Design review of a nanobody against toxin CcdB

The target was toxin CcdB from Pseudomonadota: MAQFDIYANPDKAQRTAFPWCVDMQSDLLGVLPTRLVMPLTTQKYLPPKAPRRLCPPVHWEGETFFALPQMTSPFRVKDLGTAKGNVRIASNDLVAALDAVISGV

The starting nanobody, numbered sequentially along its chain, was: EVQLVESGGGLVQPGGSLRLSCAASGFIFGLYLMSWVRQAPGKGLEWVATIFFTSEFTDYVDSVKGRFTISRDNAKKSLYLQMNSLRAEDTAVYYCAKRLLHPKILGSRGQGTLVTVSS

Predicted starting complex, target first:
Amino acid sequence: MAQFDIYANPDKAQRTAFPWCVDMQSDLLGVLPTRLVMPLTTQKYLPPKAPRRLCPPVHWEGETFFALPQMTSPFRVKDLGTAKGNVRIASNDLVAALDAVISGV
Amino acid sequence: EVQLVESGGGLVQPGGSLRLSCAASGFIFGLYLMSWVRQAPGKGLEWVATIFFTSEFTDYVDSVKGRFTISRDNAKKSLYLQMNSLRAEDTAVYYCAKRLLHPKILGSRGQGTLVTVSS
């Protein structure tokens, strides 16, 4: 597993609104039993008036999704399943989104 | 400070109705899923209902489907639970909760409001 690996949401009940999750945890912390996971949502479920920096678009498998850094949560590694790919091409926007939650800018 | 203040509980007869309210402050209300959870005396927390960023998408525990309606007003930073056809087993302290992605991790919650259903 690697930083910016993308997973199908392990909670099947949430998959309509949050189909994908991104591992935001540094590879330097890869020995820990949990990963910090950020959800992706669709345009349909995006919060009204979501700021662009906070909820940047993420392109995956020919579709556009949107990050929700404010809903980022730890998940046990064993509960994440198999990574479906990696979205490192979006890393700058995803890191900036999480920074916006932490710093408030 | 994140604050959630529940109100609207009380004593009601079986078959009766109550409307619970939750006033939120200290966070951007429209950016979070919100839930009601409840705790019967001497029992653990039970999830009751969740509402998405707007009132369009909701989900409920099976025991309250058709009887309870969750709603929100993002302009007023308020969450609501309309409870109809109340039963004795609905007796509990009801809490409003801010949600994160993980289904078993609750964010902040309030002090709760007591609903007592007795004949």

Nothing here was measured; all structures and outcomes are computed predictions.

Per the model, the first swap, L101N in CDR3, probably impaired recognition of the target severely. The binder's Leu101 had rested against target Phe18, Pro39, Met71 and Phe75, with backbone hydrogen bonds to Gln14, Met71 and Ser73. The variant could not be placed reliably, perhaps because a polar amide suited such greasy surroundings poorly. The starting design remained the reference, the best so far and the basis for the next trial.

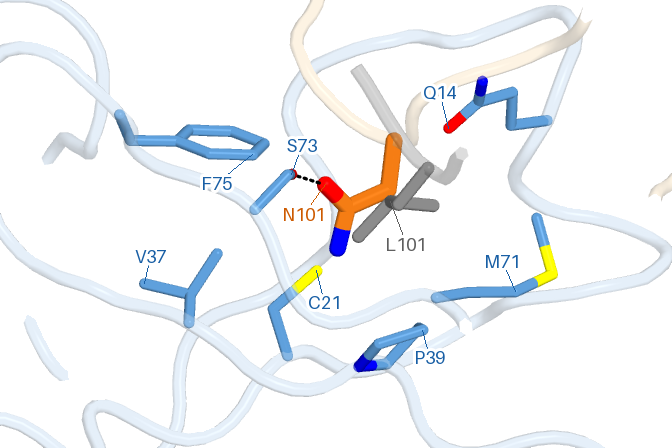
L101N, with the old side chain gray, the new one orange and target residues, including Pro39, Met71 and Phe75, blue. The close-ups each come from a single predicted structure, whose polar contacts are dashed; the description keeps to bonds found in a majority of the models.

As a result of P103Y, also in CDR3, predicted affinity fell sharply. The binder's Pro103 had only grazed target Asp11 and Gln14, and the variant gave no trustworthy complex. Such light contacts did not explain the loss; proline may have shaped the loop, or tyrosine may have lacked room. Proline was kept.

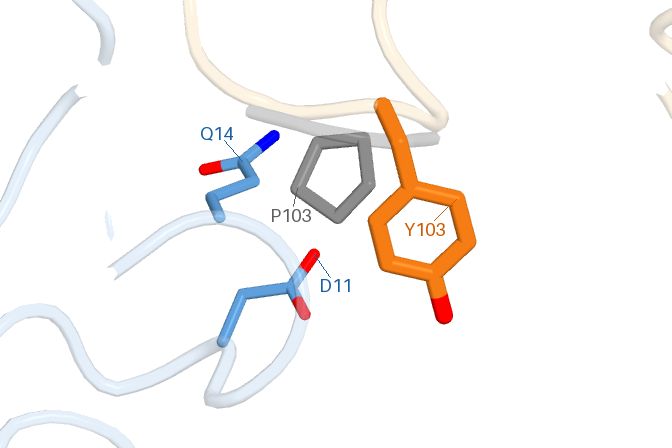
P103Y beside target Asp11 and Gln14.

For L101F, the predicted consequence for complex formation was a gain. The binder's Phe101 retained target Phe18, Pro39, Met71 and Phe75 and also reached Asn9, Cys21 and Val37. Its backbone bond to Met71 survived, while those to Gln14 and Ser73 dropped out. The larger ring seemed to fill this mostly hydrophobic pocket better, and the variant became the reference.

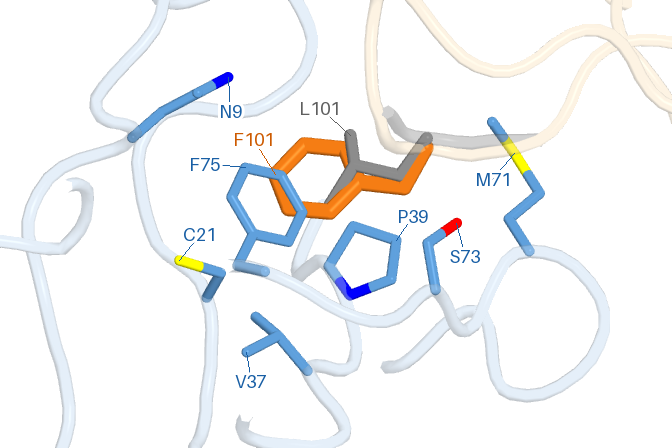
L101F among target Asn9, Cys21, Val37, Pro39, Met71 and Phe75.

Once F53Y was introduced in CDR2, the nanobody became a weaker binder in the model. Its Phe53 had lain against target Tyr45, Pro47, Leu68 and Met71, whereas tyrosine kept only Tyr45 and Pro47. The added hydroxyl was probably unwelcome beside the nonpolar leucine and methionine. The swap was dropped.

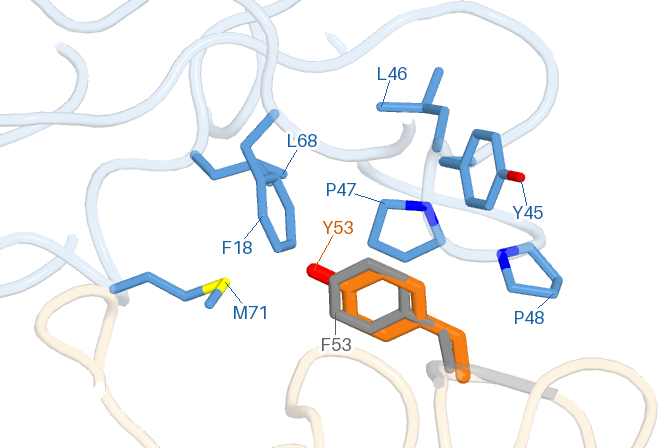
F53Y near target Tyr45, Pro47, Leu68 and Met71.

When H102F was applied in CDR3, contact with the target was predicted to weaken greatly. The binder's His102 had touched target Phe75 and made a backbone hydrogen bond to Ser73. With phenylalanine, no dependable binding mode emerged, suggesting that this position needed something smaller or more polar. The reference stood.

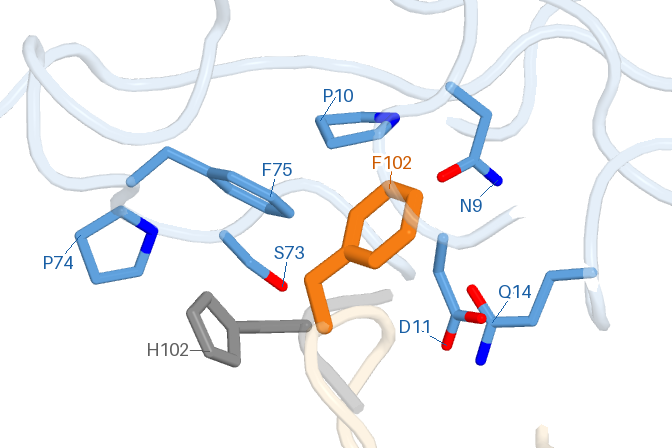
H102F near target Ser73, Pro74 and Phe75.

According to the model, L100W in CDR3 probably did major harm to recognition. The binder's Leu100 had merely skirted the target stretch from Gln70 to Ser73, and the tryptophan variant had no convincing placement. The bulky indole may have crowded this stretch, to which the binder's next residues were hydrogen bonded. Leucine stayed.

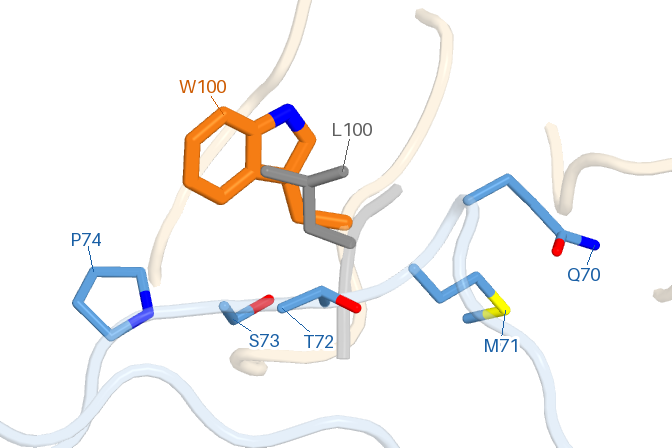
L100W alongside target Gln70, Met71, Thr72 and Ser73.

With L100G, computed affinity also dropped steeply, and the structure of the complex was again uncertain. Both enlarging and removing the binder's Leu100 side chain had thus been costly despite its faint contacts. A medium-sized residue plausibly supported the shape of CDR3, which glycine would leave more flexible. The reference was unchanged.

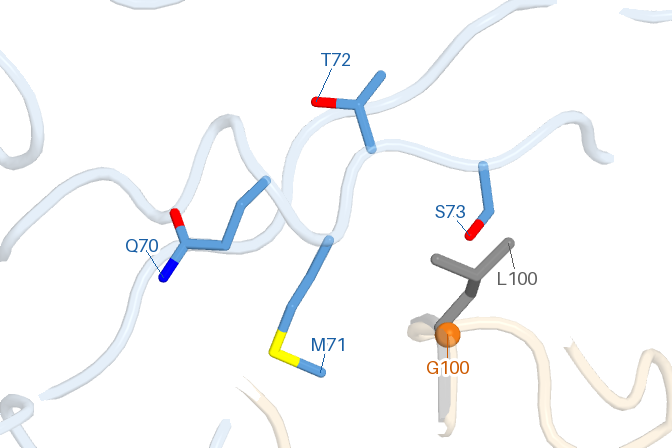
L100G alongside target Gln70, Met71, Thr72 and Ser73.

F52Y in CDR2 brought a predicted gain in complex formation. The binder's Tyr52 preserved the ring contacts with target Ala17, Phe18 and Tyr45 and added a hydrogen bond to Gln14, a possible source of the benefit. Meanwhile, binder Phe53 traded target Tyr45 for Phe18, and binder Pro103 met target Phe75. This design, carrying L101F+F52Y, became the reference.

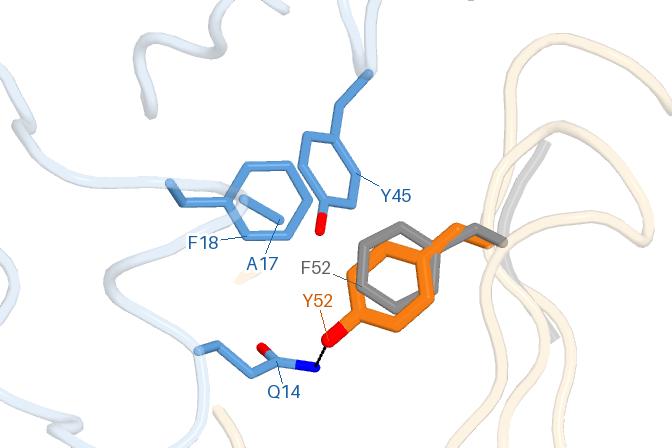
F52Y with target Gln14, Ala17, Phe18 and Tyr45.

Once F53M was made, the nanobody became a much weaker predicted binder. Methionine held on to target Phe18 and Pro47 but lost Leu68 and Met71, and binder Pro103 left target Phe75. Tyrosine had given up the same leucine and methionine, so the site appeared to prefer a ring that was entirely nonpolar. The binder kept Phe53.

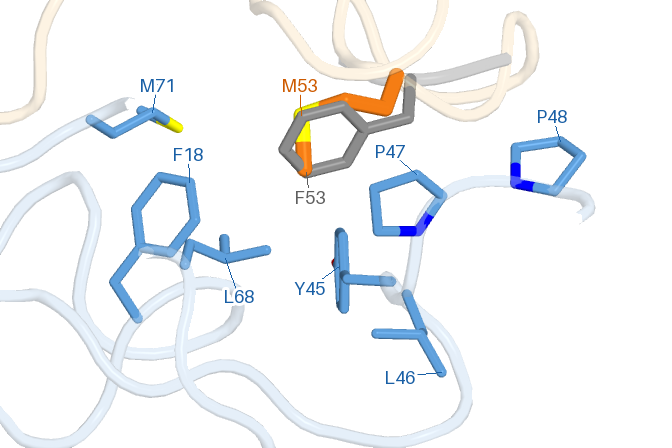
F53M near target Phe18, Pro47, Leu68 and Met71.

When S55N+L100G+F101L was applied, binding was expected to weaken substantially. Binder position 55 in CDR2 had no lasting contact before or after, and Gly100 only brushed target Met71 and Ser73. Binder Leu101 lost target Asn9, Cys21 and Val37 and the backbone bond to Met71, while binder His102 lost its bond to target Ser73. Earlier trials made both CDR3 swaps plausible causes, but their shares could not be separated. The set was discarded.

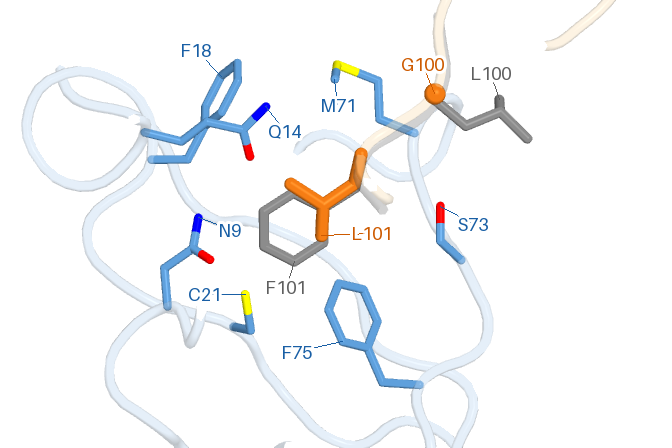
L100G+F101L with target Asn9, Phe18, Cys21, Met71 and Ser73.

Per the model, H102Y probably impaired recognition badly. Like histidine, tyrosine touched target Phe75 and bonded through its backbone to Ser73. The losses lay nearby, where binder Phe101, Pro103 and Ile105 parted from target Val37, Phe75 and Pro74, respectively. The larger ring may have displaced the rest of CDR3, and it was not adopted.

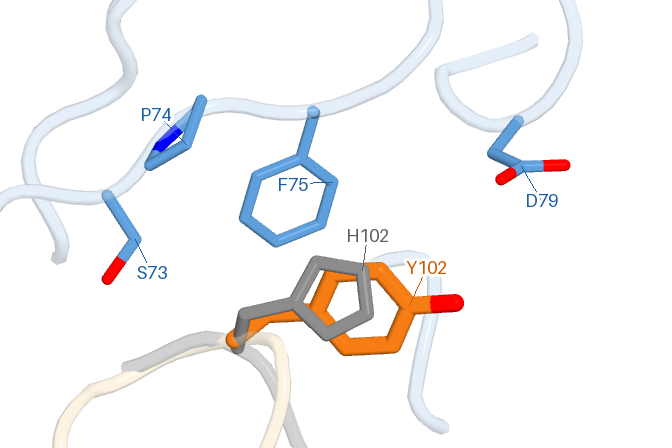
H102Y beside target Ser73, Pro74, Phe75 and Asp79.

As a result of F101E, predicted affinity plunged. In the reference, binder Phe101 filled the pocket lined by target Phe18, Cys21, Val37, Pro39, Met71 and Phe75, and its backbone again bonded to Ser73. The glutamate variant yielded no reliable complex. Burying a charge there was presumably costly, in line with the asparagine result. Phenylalanine stayed.

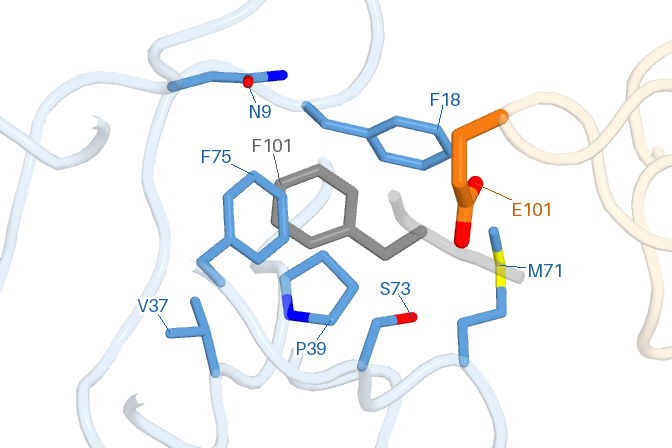
F101E laid onto the earlier design's pose, among target Phe18, Val37, Pro39, Met71 and Phe75.

F57T in CDR2 made essentially no difference to predicted complex formation. The binder's Phe57 had leaned on target Lys44 and Tyr45, and threonine kept only Tyr45. Target Ser73 gained a contact with binder Leu100 and lost its bond to binder Phe101. The ring's contact with the lysine seemed dispensable, but the swap was not carried forward.

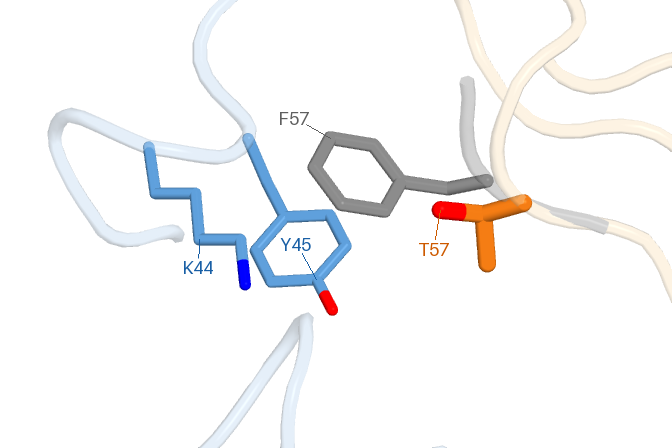
F57T next to target Lys44 and Tyr45.

Once H102F was introduced again, now alongside Tyr52, the nanobody became a far weaker binder in the model. Its Phe102 still touched target Phe75 but lacked the backbone bond to Ser73. Binder Phe101 also lost its backbone bond to target Met71, and binder Pro103 and Ile105 came away from target Phe75 and Pro74. As with tyrosine, a large ring appeared to unseat the loop. The reference stood.

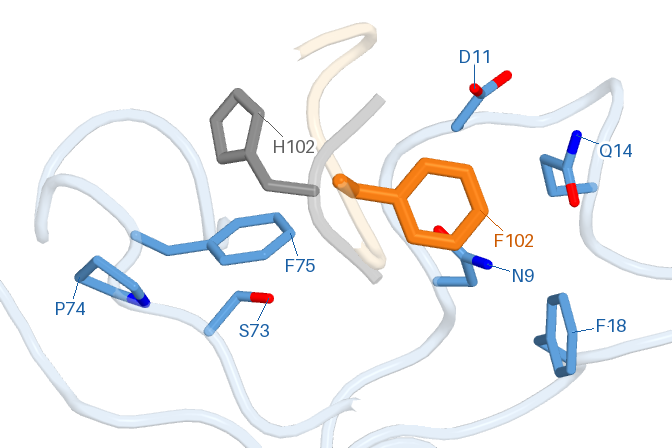
H102F with target Gln14, Phe18, Ser73, Pro74 and Phe75.

When H102N was applied, contact with the target was predicted to strengthen. The binder's Asn102 kept histidine's interactions with target Ser73 and Phe75 and added a hydrogen bond to the backbone of Pro74. Binder Leu100 settled against target Met71 and Ser73, although binder Phe101 lost its bond to that serine and binder Pro103 left target Phe75. A compact amide probably suited this stretch of backbone better than a ring did. The variant became the reference.

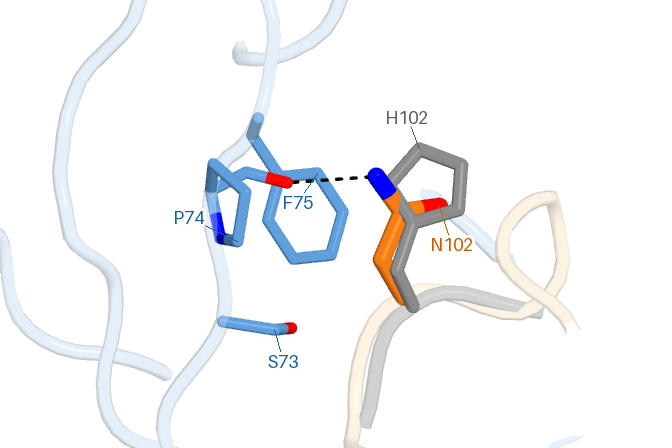
H102N beside target Ser73, Pro74 and Phe75.

The model indicated that L33P+Y52L+S55N probably enhanced recognition. In CDR1, binder Pro33 kept target Met71 but lost Phe18. Binder Leu52 kept target Phe18 and Tyr45 but lost Ala17; the tyrosine it replaced had already ceased to show a bond to Gln14. Binder Asn55 made no stable contact, while the backbone of binder Phe101 gained a bond to target Gln14. These contacts did not clearly explain the improvement, and no single swap could be credited. All three entered the reference.

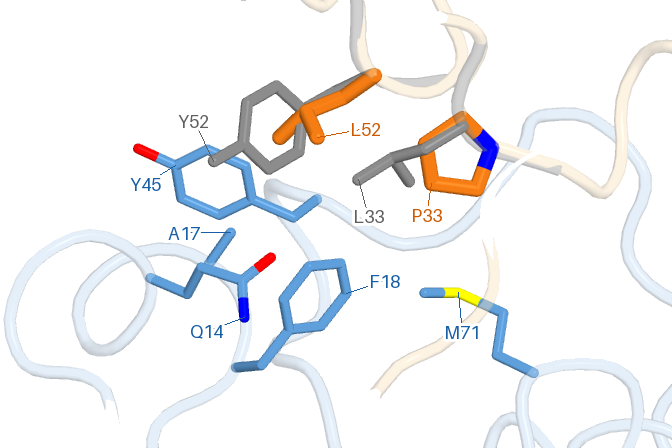
L33P+Y52L with target Gln14, Ala17, Phe18, Tyr45 and Met71.

After G30N in CDR1, predicted affinity held roughly steady. The binder's Gly30 had scarcely reached target Pro47, whereas asparagine made a hydrogen bond to the backbone of target Pro48. Binder Phe101 lost its bond to target Gln14, so the changes may have offset each other. The swap was left out.

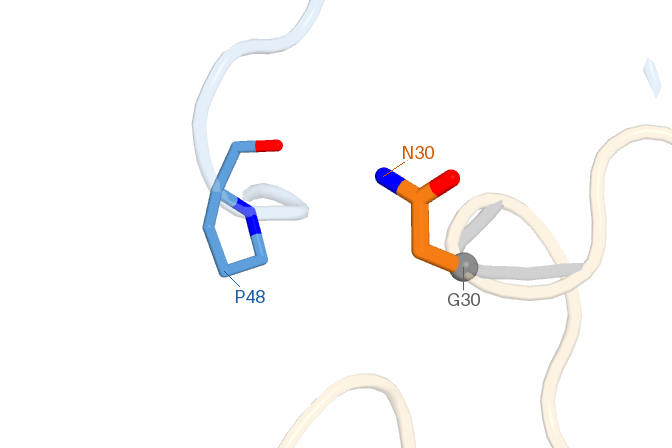
G30N next to target Pro48.

The best design overall carried L33P+F52L+S55N+L101F+H102N and was predicted to be far better than the start, with a confidently modelled interface. Its sequence was: EVQLVESGGGLVQPGGSLRLSCAASGFIFGLYPMSWVRQAPGKGLEWVATILFTNEFTDYVDSVKGRFTISRDNAKKSLYLQMNSLRAEDTAVYYCAKRLFNPKILGSRGQGTLVTVSS

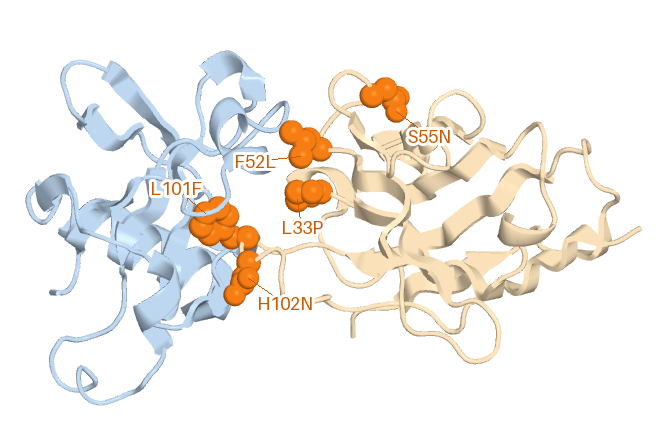
The whole final complex, with the target pale blue, the binder pale orange and side chains that differ from the start as orange spheres.

The predictions favored an interface built around two binder phenylalanines. Phe101 filled the pocket formed by target Asn9, Phe18, Cys21, Val37, Pro39, Met71 and Phe75, where leucine did less well and asparagine or glutamate did very poorly. Binder Phe53 covered target Phe18, Pro47, Leu68 and Met71, and neither an added hydroxyl nor a flexible methionine matched it. Around Phe101, the model preferred a CDR3 with medium-sized Leu100, small, polar Asn102 bonding to target Ser73 and Pro74, and proline at 103.

Other binder positions allowed more choice. Tyrosine improved on phenylalanine at 52, while leucine there was tested only together with Pro33 and Asn55. Threonine at 57 and asparagine at 30 were about neutral. The final model also placed binder Leu31 and Tyr32 on target Gln70, binder Thr54 on target Pro48, binder Ile105 on target Pro74, and binder Lys104 in a salt bridge with target Asp79, though none of these was varied. Above all, the predictions favored keeping nonpolar rings at binder positions 53 and 101, and avoiding polar or charged side chains at 101, glycine at 100, and large aromatics at 100, 102 or 103.